Biochemist: The target is a PucR C-terminal helix-turn-helix domain-containing protein from Streptococcus ictaluri, possibly just one domain of it: MFVFDLAERVDDDILSKVDAIYSDYYETLIVFAKENSNYLRTSQKLHIHRNTLSYRLNRIKEETGLDPCLWYQLTRLLYYFSLSYLK

The starting binder is an antibody Fv, numbered sequentially along each chain: VH: EVQLVESGGGLVQPGGSLRLSCAASGFDLEYYNMVWVRQAPGKGLEWVAFILAFPDSSYYADTMKGRFTISRDNSKNTLYLQMNSLRAEDTAVYYCTRTDLSYGYYDVWGQGTLVTVSS VL: DIQMTQSPSSLSASVGDRVTITCSASSSVSYVYWYQQKPGKSPKPWIYRTSNLVSGVPSRFSGSGSGTDFTLTISSLQPEDFATYYCQHRRSIPWTFGQGTKVEIK

Folding the sequences together gives this model.
Amino acid sequence: MFVFDLAERVDDDILSKVDAIYSDYYETLIVFAKENSNYLRTSQKLHIHRNTLSYRLNRIKEETGLDPCLWYQLTRLLYYFSLSYLK
Amino acid sequence: EVQLVESGGGLVQPGGSLRLSCAASGFDLEYYNMVWVRQAPGKGLEWVAFILAFPDSSYYADTMKGRFTISRDNSKNTLYLQMNSLRAEDTAVYYCTRTDLSYGYYDVWGQGTLVTVSS
Amino acid sequence: DIQMTQSPSSLSASVGDRVTITCSASSSVSYVYWYQQKPGKSPKPWIYRTSNLVSGVPSRFSGSGSGTDFTLTISSLQPEDFATYYCQHRRSIPWTFGQGTKVEIK
């Protein structure tokens, strides 16, 4: 299972960065994770071009310091985005 | 057209169990955070339970913890609420609703299913 | 848990009146969401993140507030605005609703 217990300590700096971009990228991250990081299926599901998907994923990396293309970091991103959604 | 349709309500005795279903159409339920909200007759809205799209974590109001279980079956595009140890105060219309992914308000509601708990 | 208290519980007003509904939180919250519900119908989202109108909501509606005190205002009440309005906070789980404010047209 890729998602362990989400009890890791919250990094307030990462959470603050995620809070700032949450509404722009939450759908992109959810679909990317649910499509097993498959660019074609993700871009088709979002109704966007693969280049747009690549741009969004890179923006998430730049803004948060976490790369959604690395499985552990994608899991951490989803954790922080869910914390932002839950508040 | 995006729709949610609840079913499975009915009359049940205190201490009994009931499973509510919420069939989604026009969208893939697996991508959305989903919510159950209830409304007792003549009363206000009460938040019951919530399930994240990812991780598949669920959250409950305090009075439902240990008695109710929210779940989904993505292959059937259906959300569930398993209700055990039912009490008279659980009598309500139960709504399933979808969250808006950008802003989190409840953008699609079913018409509700009535659960009556009485002896 | 954060409690949401709406005031008044009900009101009657004439067409054209300015109507204000308040929602008070027991501790500071980030945003308040408003829902409209007509008798026999499911709720509809009405205002999100305190002050933003959901698409299709008439411009006579507005929302404001911060911290613990929030308002929904109808600048000129119309017959179709007869409904119960609920606020909900989004600070922390559980996301509790207010008890509702019923608006009746005289």

Where does it sit?

Structural biologist: On a mostly helical surface. The heavy-chain loops cover the target's Y26 to E35, reach its K45, and meet its L78 and Y85. The light chain touches the target's L86, in the loop at its C-terminus. Every structure and effect on binding here is a computational call from a prediction model, not a measurement.

Biochemist: In the first trial, does heavy F50Y enhance affinity over the starting sequence?

Structural biologist: No, predicted affinity is diminished. Heavy F50, in CDR-H2, rests against the target's Y85 and L86. With tyrosine, the model cannot place the binder reliably, so there are no new contacts to read. Perhaps this greasy spot has no room or partner for a hydroxyl.

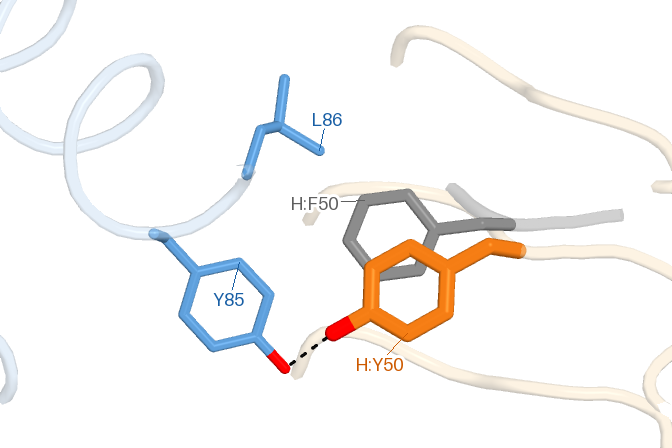
Heavy F50Y beside target Y85 and L86, with the old side chain gray, the new one orange and target residues blue. Dashes in these pictures mark polar contacts in a single prediction; only those that persist from model to model count as bonds in the text.

Biochemist: Would you expect heavy E30D/light W95L to loosen the hold?

Structural biologist: No, the predicted hold tightens greatly. Heavy E30, in CDR-H1, sat near the like charge of target E35, whereas the shorter aspartate forms a salt bridge with target K34. In CDR-L3, leucine keeps the tryptophan's contact with target L86 but loses its hydrogen bond to that backbone.

The pose also shifts. Heavy Y103 gains target S23, and light S30 and light Y31 reach target K87, while heavy N33 loses its hydrogen bond to target Y26 and heavy F54 leaves target K34. Trading repulsion for attraction plausibly helps, but neither mutation can be credited alone. Both carry forward in what we'll call the parent sequence, the best design so far.

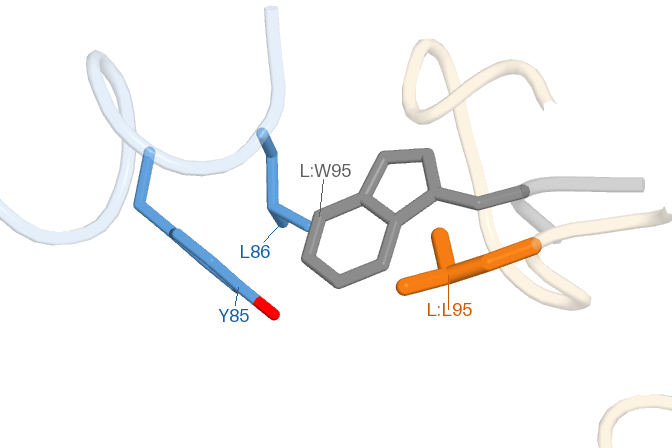
Light W95L with target Y85 and L86.

Biochemist: Would heavy N33S bind less well than the parent sequence?

Structural biologist: Yes, less well, as modelled. This CDR-H1 asparagine now only grazes the target's Y26 and Y85, and serine keeps just the faint touch on Y85. So small a change in contacts hardly explains the drop.

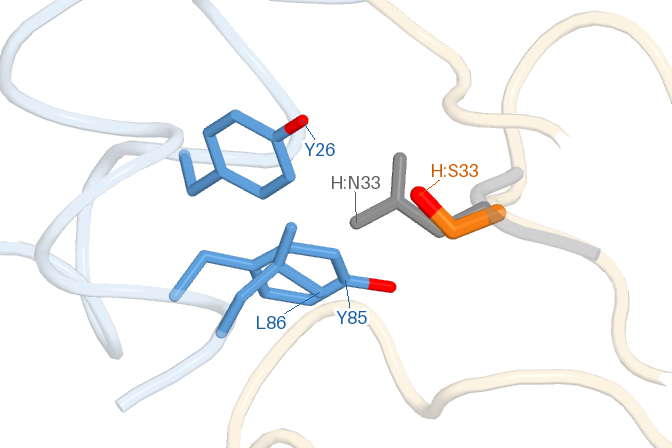
Heavy N33S with target Y26, Y85 and L86.

Biochemist: How does heavy Y31I/Y59F alter the interaction?

Structural biologist: The predicted interaction is diminished. Heavy Y31, in CDR-H1, lies against the target's V31 and K34 and hydrogen-bonds to its E35. Isoleucine keeps the packing and adds target I30, but cannot make that bond, and the neighboring heavy D30 loses its salt bridge. In CDR-H2, phenylalanine only brushes target V3, where heavy Y59 had settled. The lost polar contacts may matter, though either mutation could be responsible.

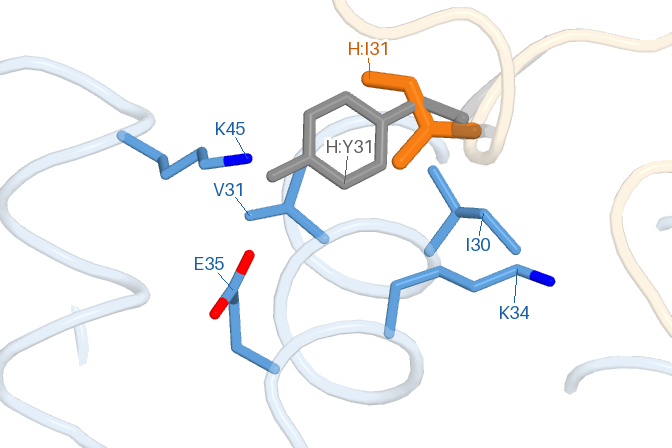
Heavy Y31I with target I30, V31, K34, E35 and K45.

Biochemist: What would you expect from heavy F54I/light S92V?

Structural biologist: Expect much weaker binding. Heavy F54, in CDR-H2, leans on the target's T75 and L78. Isoleucine keeps L78 and the backbone hydrogen bond to target S82, but trades T75 for the target's I30, A33 and K34. Light position 92, in CDR-L3, makes no lasting contact either way, though nearby light R90 comes off target Y85. Branching close to the backbone might disturb either loop, but the contacts don't account for so large a loss.

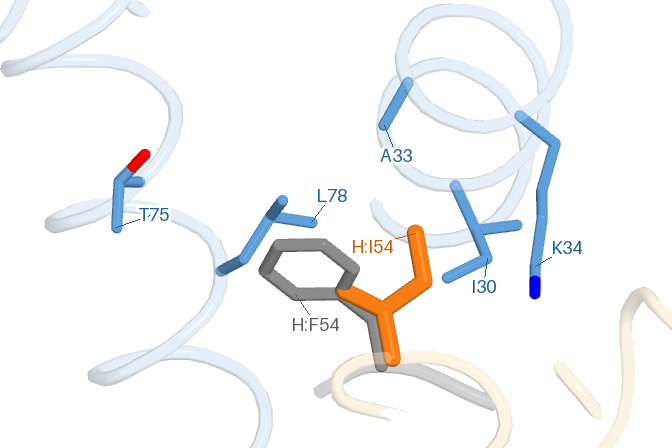
Heavy F54I with target I30, A33, K34, T75 and L78.

Biochemist: Does light Y33I show enhanced affinity over the parent sequence?

Structural biologist: No, computed affinity is diminished. This CDR-L1 tyrosine just skims target K87, and isoleucine falls out of contact. Heavy S102 gains a hydrogen bond to the backbone of target S23, but light S30 loses target K87, light R90 loses target L86, and heavy F54 loses its backbone bond to target S82. I infer that the ring helps position its neighbors.

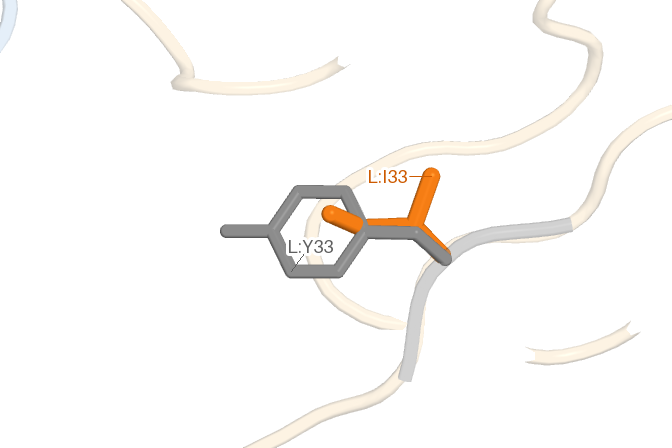
Light Y33I, with the old binder laid onto the new pose and no target residue close enough to draw.

Biochemist: Would you expect heavy N33W/G104M to loosen the hold?

Structural biologist: No, the predicted hold is about unchanged. Both original residues make only glancing contact. Tryptophan meets the target's F4, S82 and Y85 and hydrogen-bonds to its Y26, while methionine, in CDR-H3, reaches its Y22 and Y85. Heavy F50 also picks up target F4. The extra contact brings no net gain, perhaps because accommodating the bulk has a cost, so the parent sequence stays.

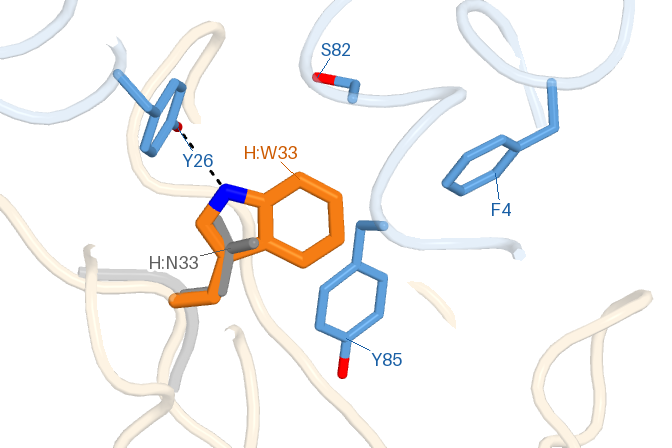
Heavy N33W with target F4, Y26, S82 and Y85.

Biochemist: Would heavy Y31I/L101E bind less well?

Structural biologist: Yes, far less well, by prediction. Heavy L101, in CDR-H3, nestles against the target's Y26 and E27, and the variant has no trustworthy docking to compare. Glutamate could be repelled by E27, while isoleucine again removes the hydroxyl that bonds to target E35.

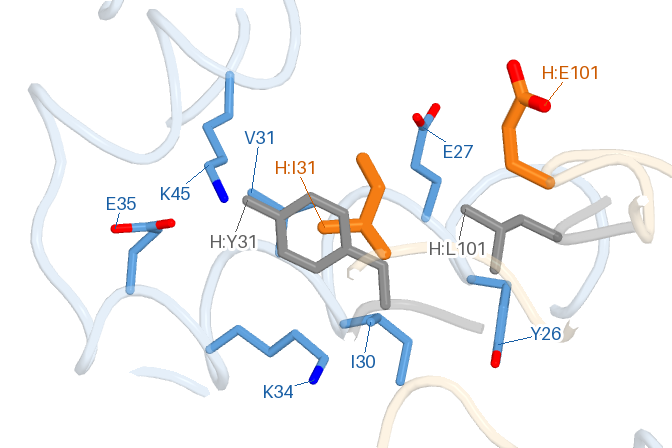
Heavy Y31I/L101E with target Y26, E27, I30, V31, K34, E35 and K45.

Biochemist: How does heavy Y31M/S102L alter the interaction?

Structural biologist: It is sharply diminished in the prediction, and the binder's placement is again uncertain. Methionine cannot replace the tyrosine's hydrogen bond to target E35. Heavy S102, in CDR-H3, sits against target S23, where leucine might be too large. These possible costs can't be separated.

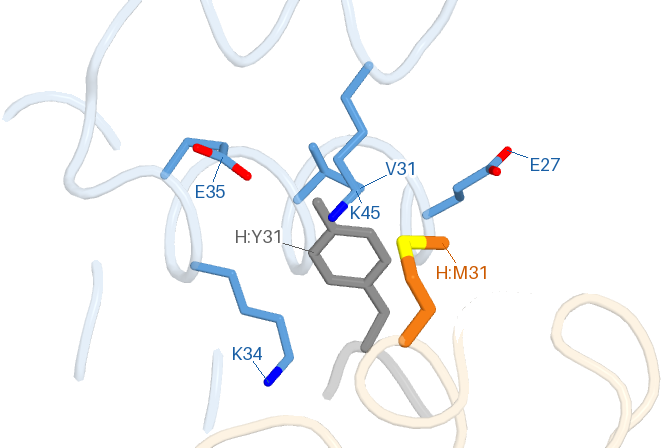
Heavy Y31M with target E27, V31, K34, E35 and K45.

Biochemist: What would you expect from heavy Y31E/L101K?

Structural biologist: Expect much weaker binding, with no dependable model of the complex. Glutamate would put a negative charge near target E35. Lysine could in principle pair with target E27, but sacrifices leucine's compact, nonpolar fit against target Y26. Both charges have now fared badly at heavy 101, though always alongside a mutation of heavy Y31.

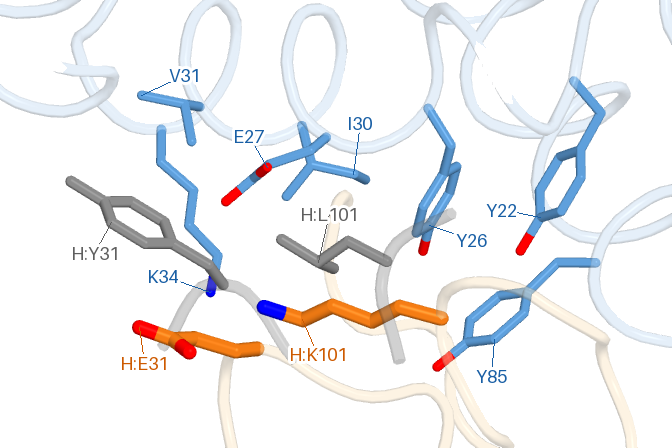
Heavy Y31E/L101K with target Y22, Y26, E27, I30, V31, K34 and Y85.

Biochemist: Does heavy S58A show enhanced affinity?

Structural biologist: No, predicted affinity is comparable. Neither serine nor alanine at this CDR-H2 position stays in touch with the target, so the hydroxyl appears dispensable. The parent sequence is kept.

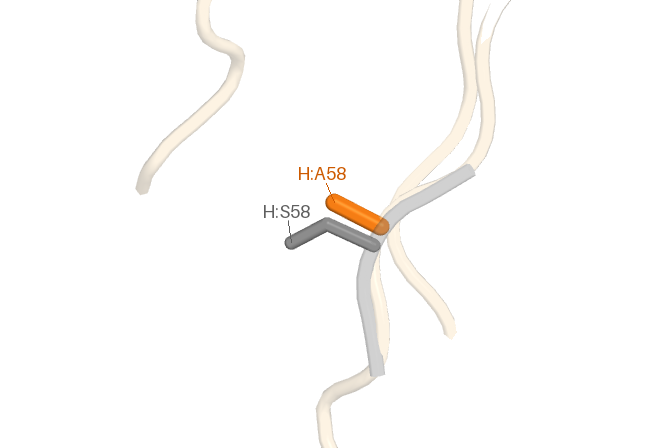
Heavy S58A, with no target residue close enough to draw.

Biochemist: Would you expect heavy G104N to loosen the hold?

Structural biologist: No, it is predicted to tighten it. Glycine scarcely reached target Y85. Asparagine fits against the target's Y22 and Y85 and hydrogen-bonds to Y22, although light R90 loses its contact with Y85. Methionine reached the same rings without that bond, so a polar partner may be what counts, but heavy N33W clouds the comparison. Heavy G104N joins the parent sequence.

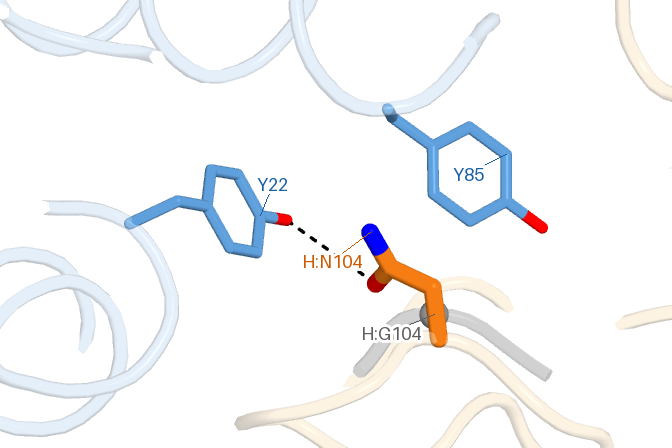
Heavy G104N with target Y22 and Y85.

Biochemist: Would heavy L52Y bind less well than this parent sequence?

Structural biologist: No, it should bind better, according to the model. Leucine, in CDR-H2, rested on target Y85. Tyrosine keeps that contact, extends to target S82 and hydrogen-bonds to its backbone. That apparently outweighs heavy F50 slipping off target L86, and the mutation carries forward.

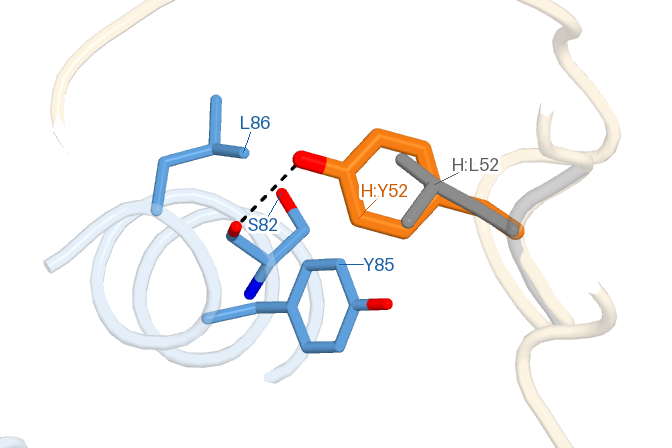
Heavy L52Y with target S82, Y85 and L86.

Biochemist: How does heavy Y52H alter the interaction?

Structural biologist: The computed interaction is diminished. Histidine still lies against the target's S82 and Y85, but the backbone hydrogen bond disappears. Heavy F50 regains target L86, while light S30 loses target K87. Since leucine and histidine both lack that bond and both trail tyrosine, the reach of its hydroxyl probably matters.

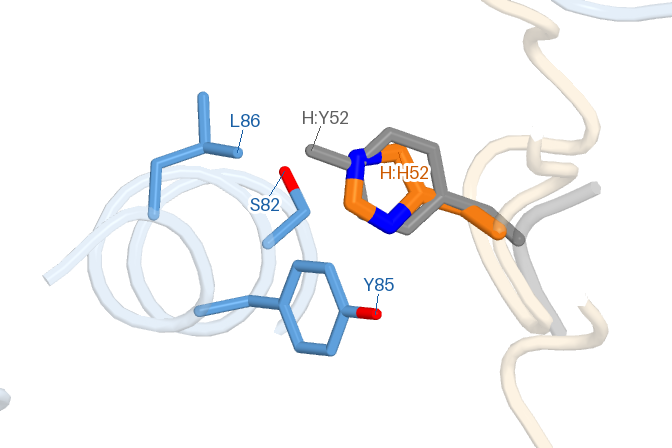
Heavy Y52H with target S82, Y85 and L86.

Biochemist: What would you expect from heavy F54M?

Structural biologist: Expect roughly unchanged binding. Phenylalanine and methionine both sit against target L78, which suggests that a flexible nonpolar chain can stand in for the ring. The parent sequence keeps phenylalanine.

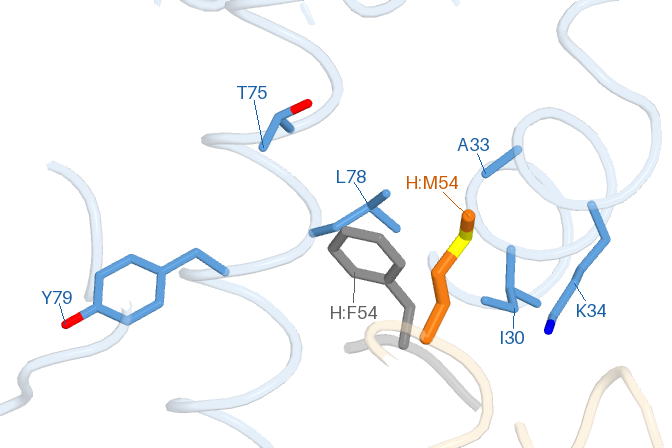
Heavy F54M with target I30, A33, K34, T75, L78 and Y79.

Biochemist: Which design is best overall?

Structural biologist: The one carrying heavy E30D/L52Y/G104N and light W95L. Its interface is modelled with confidence, and it is predicted to bind far better than the start: VH: EVQLVESGGGLVQPGGSLRLSCAASGFDLDYYNMVWVRQAPGKGLEWVAFIYAFPDSSYYADTMKGRFTISRDNSKNTLYLQMNSLRAEDTAVYYCTRTDLSYNYYDVWGQGTLVTVSS VL: DIQMTQSPSSLSASVGDRVTITCSASSSVSYVYWYQQKPGKSPKPWIYRTSNLVSGVPSRFSGSGSGTDFTLTISSLQPEDFATYYCQHRRSIPLTFGQGTKVEIK

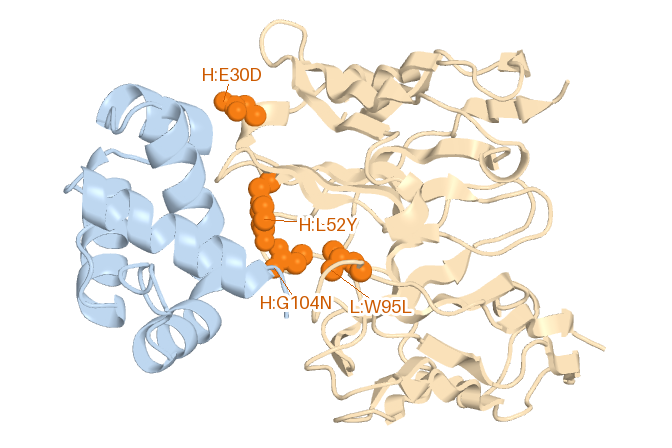
The final complex, with the target pale blue, the binder pale orange and side chains that differ from the start as orange spheres.

Biochemist: So what does this target want from a binder?

Structural biologist: The predictions favor enclosing target Y85 while making well-placed hydrogen bonds around it. That means phenylalanine at heavy 50, tyrosine at heavy 52 reaching the backbone of target S82, and asparagine at heavy 104 bonding to target Y22. Heavy N33 touches Y85 too, and heavy T99 hydrogen-bonds to it.

At the charged patch, the favored design pairs aspartates at heavy 28 and 30 with the target's K45 and K34, and tyrosine at heavy 31 with its E35. Nonpolar side chains cover the rest: heavy L101 on target Y26, phenylalanine or methionine at heavy 54 on target L78, and light L95 on target L86. Light S30, light Y31 and light R90 hold target K87, perhaps supported by light Y33.

The predictions argue against a hydroxyl at heavy 50, serine at heavy 33, histidine at heavy 52 and isoleucine at light 33. Replacing heavy Y31 or putting a charge at heavy 101 also looks risky, though that evidence comes only from paired mutations. More contact alone does not ensure better predicted binding.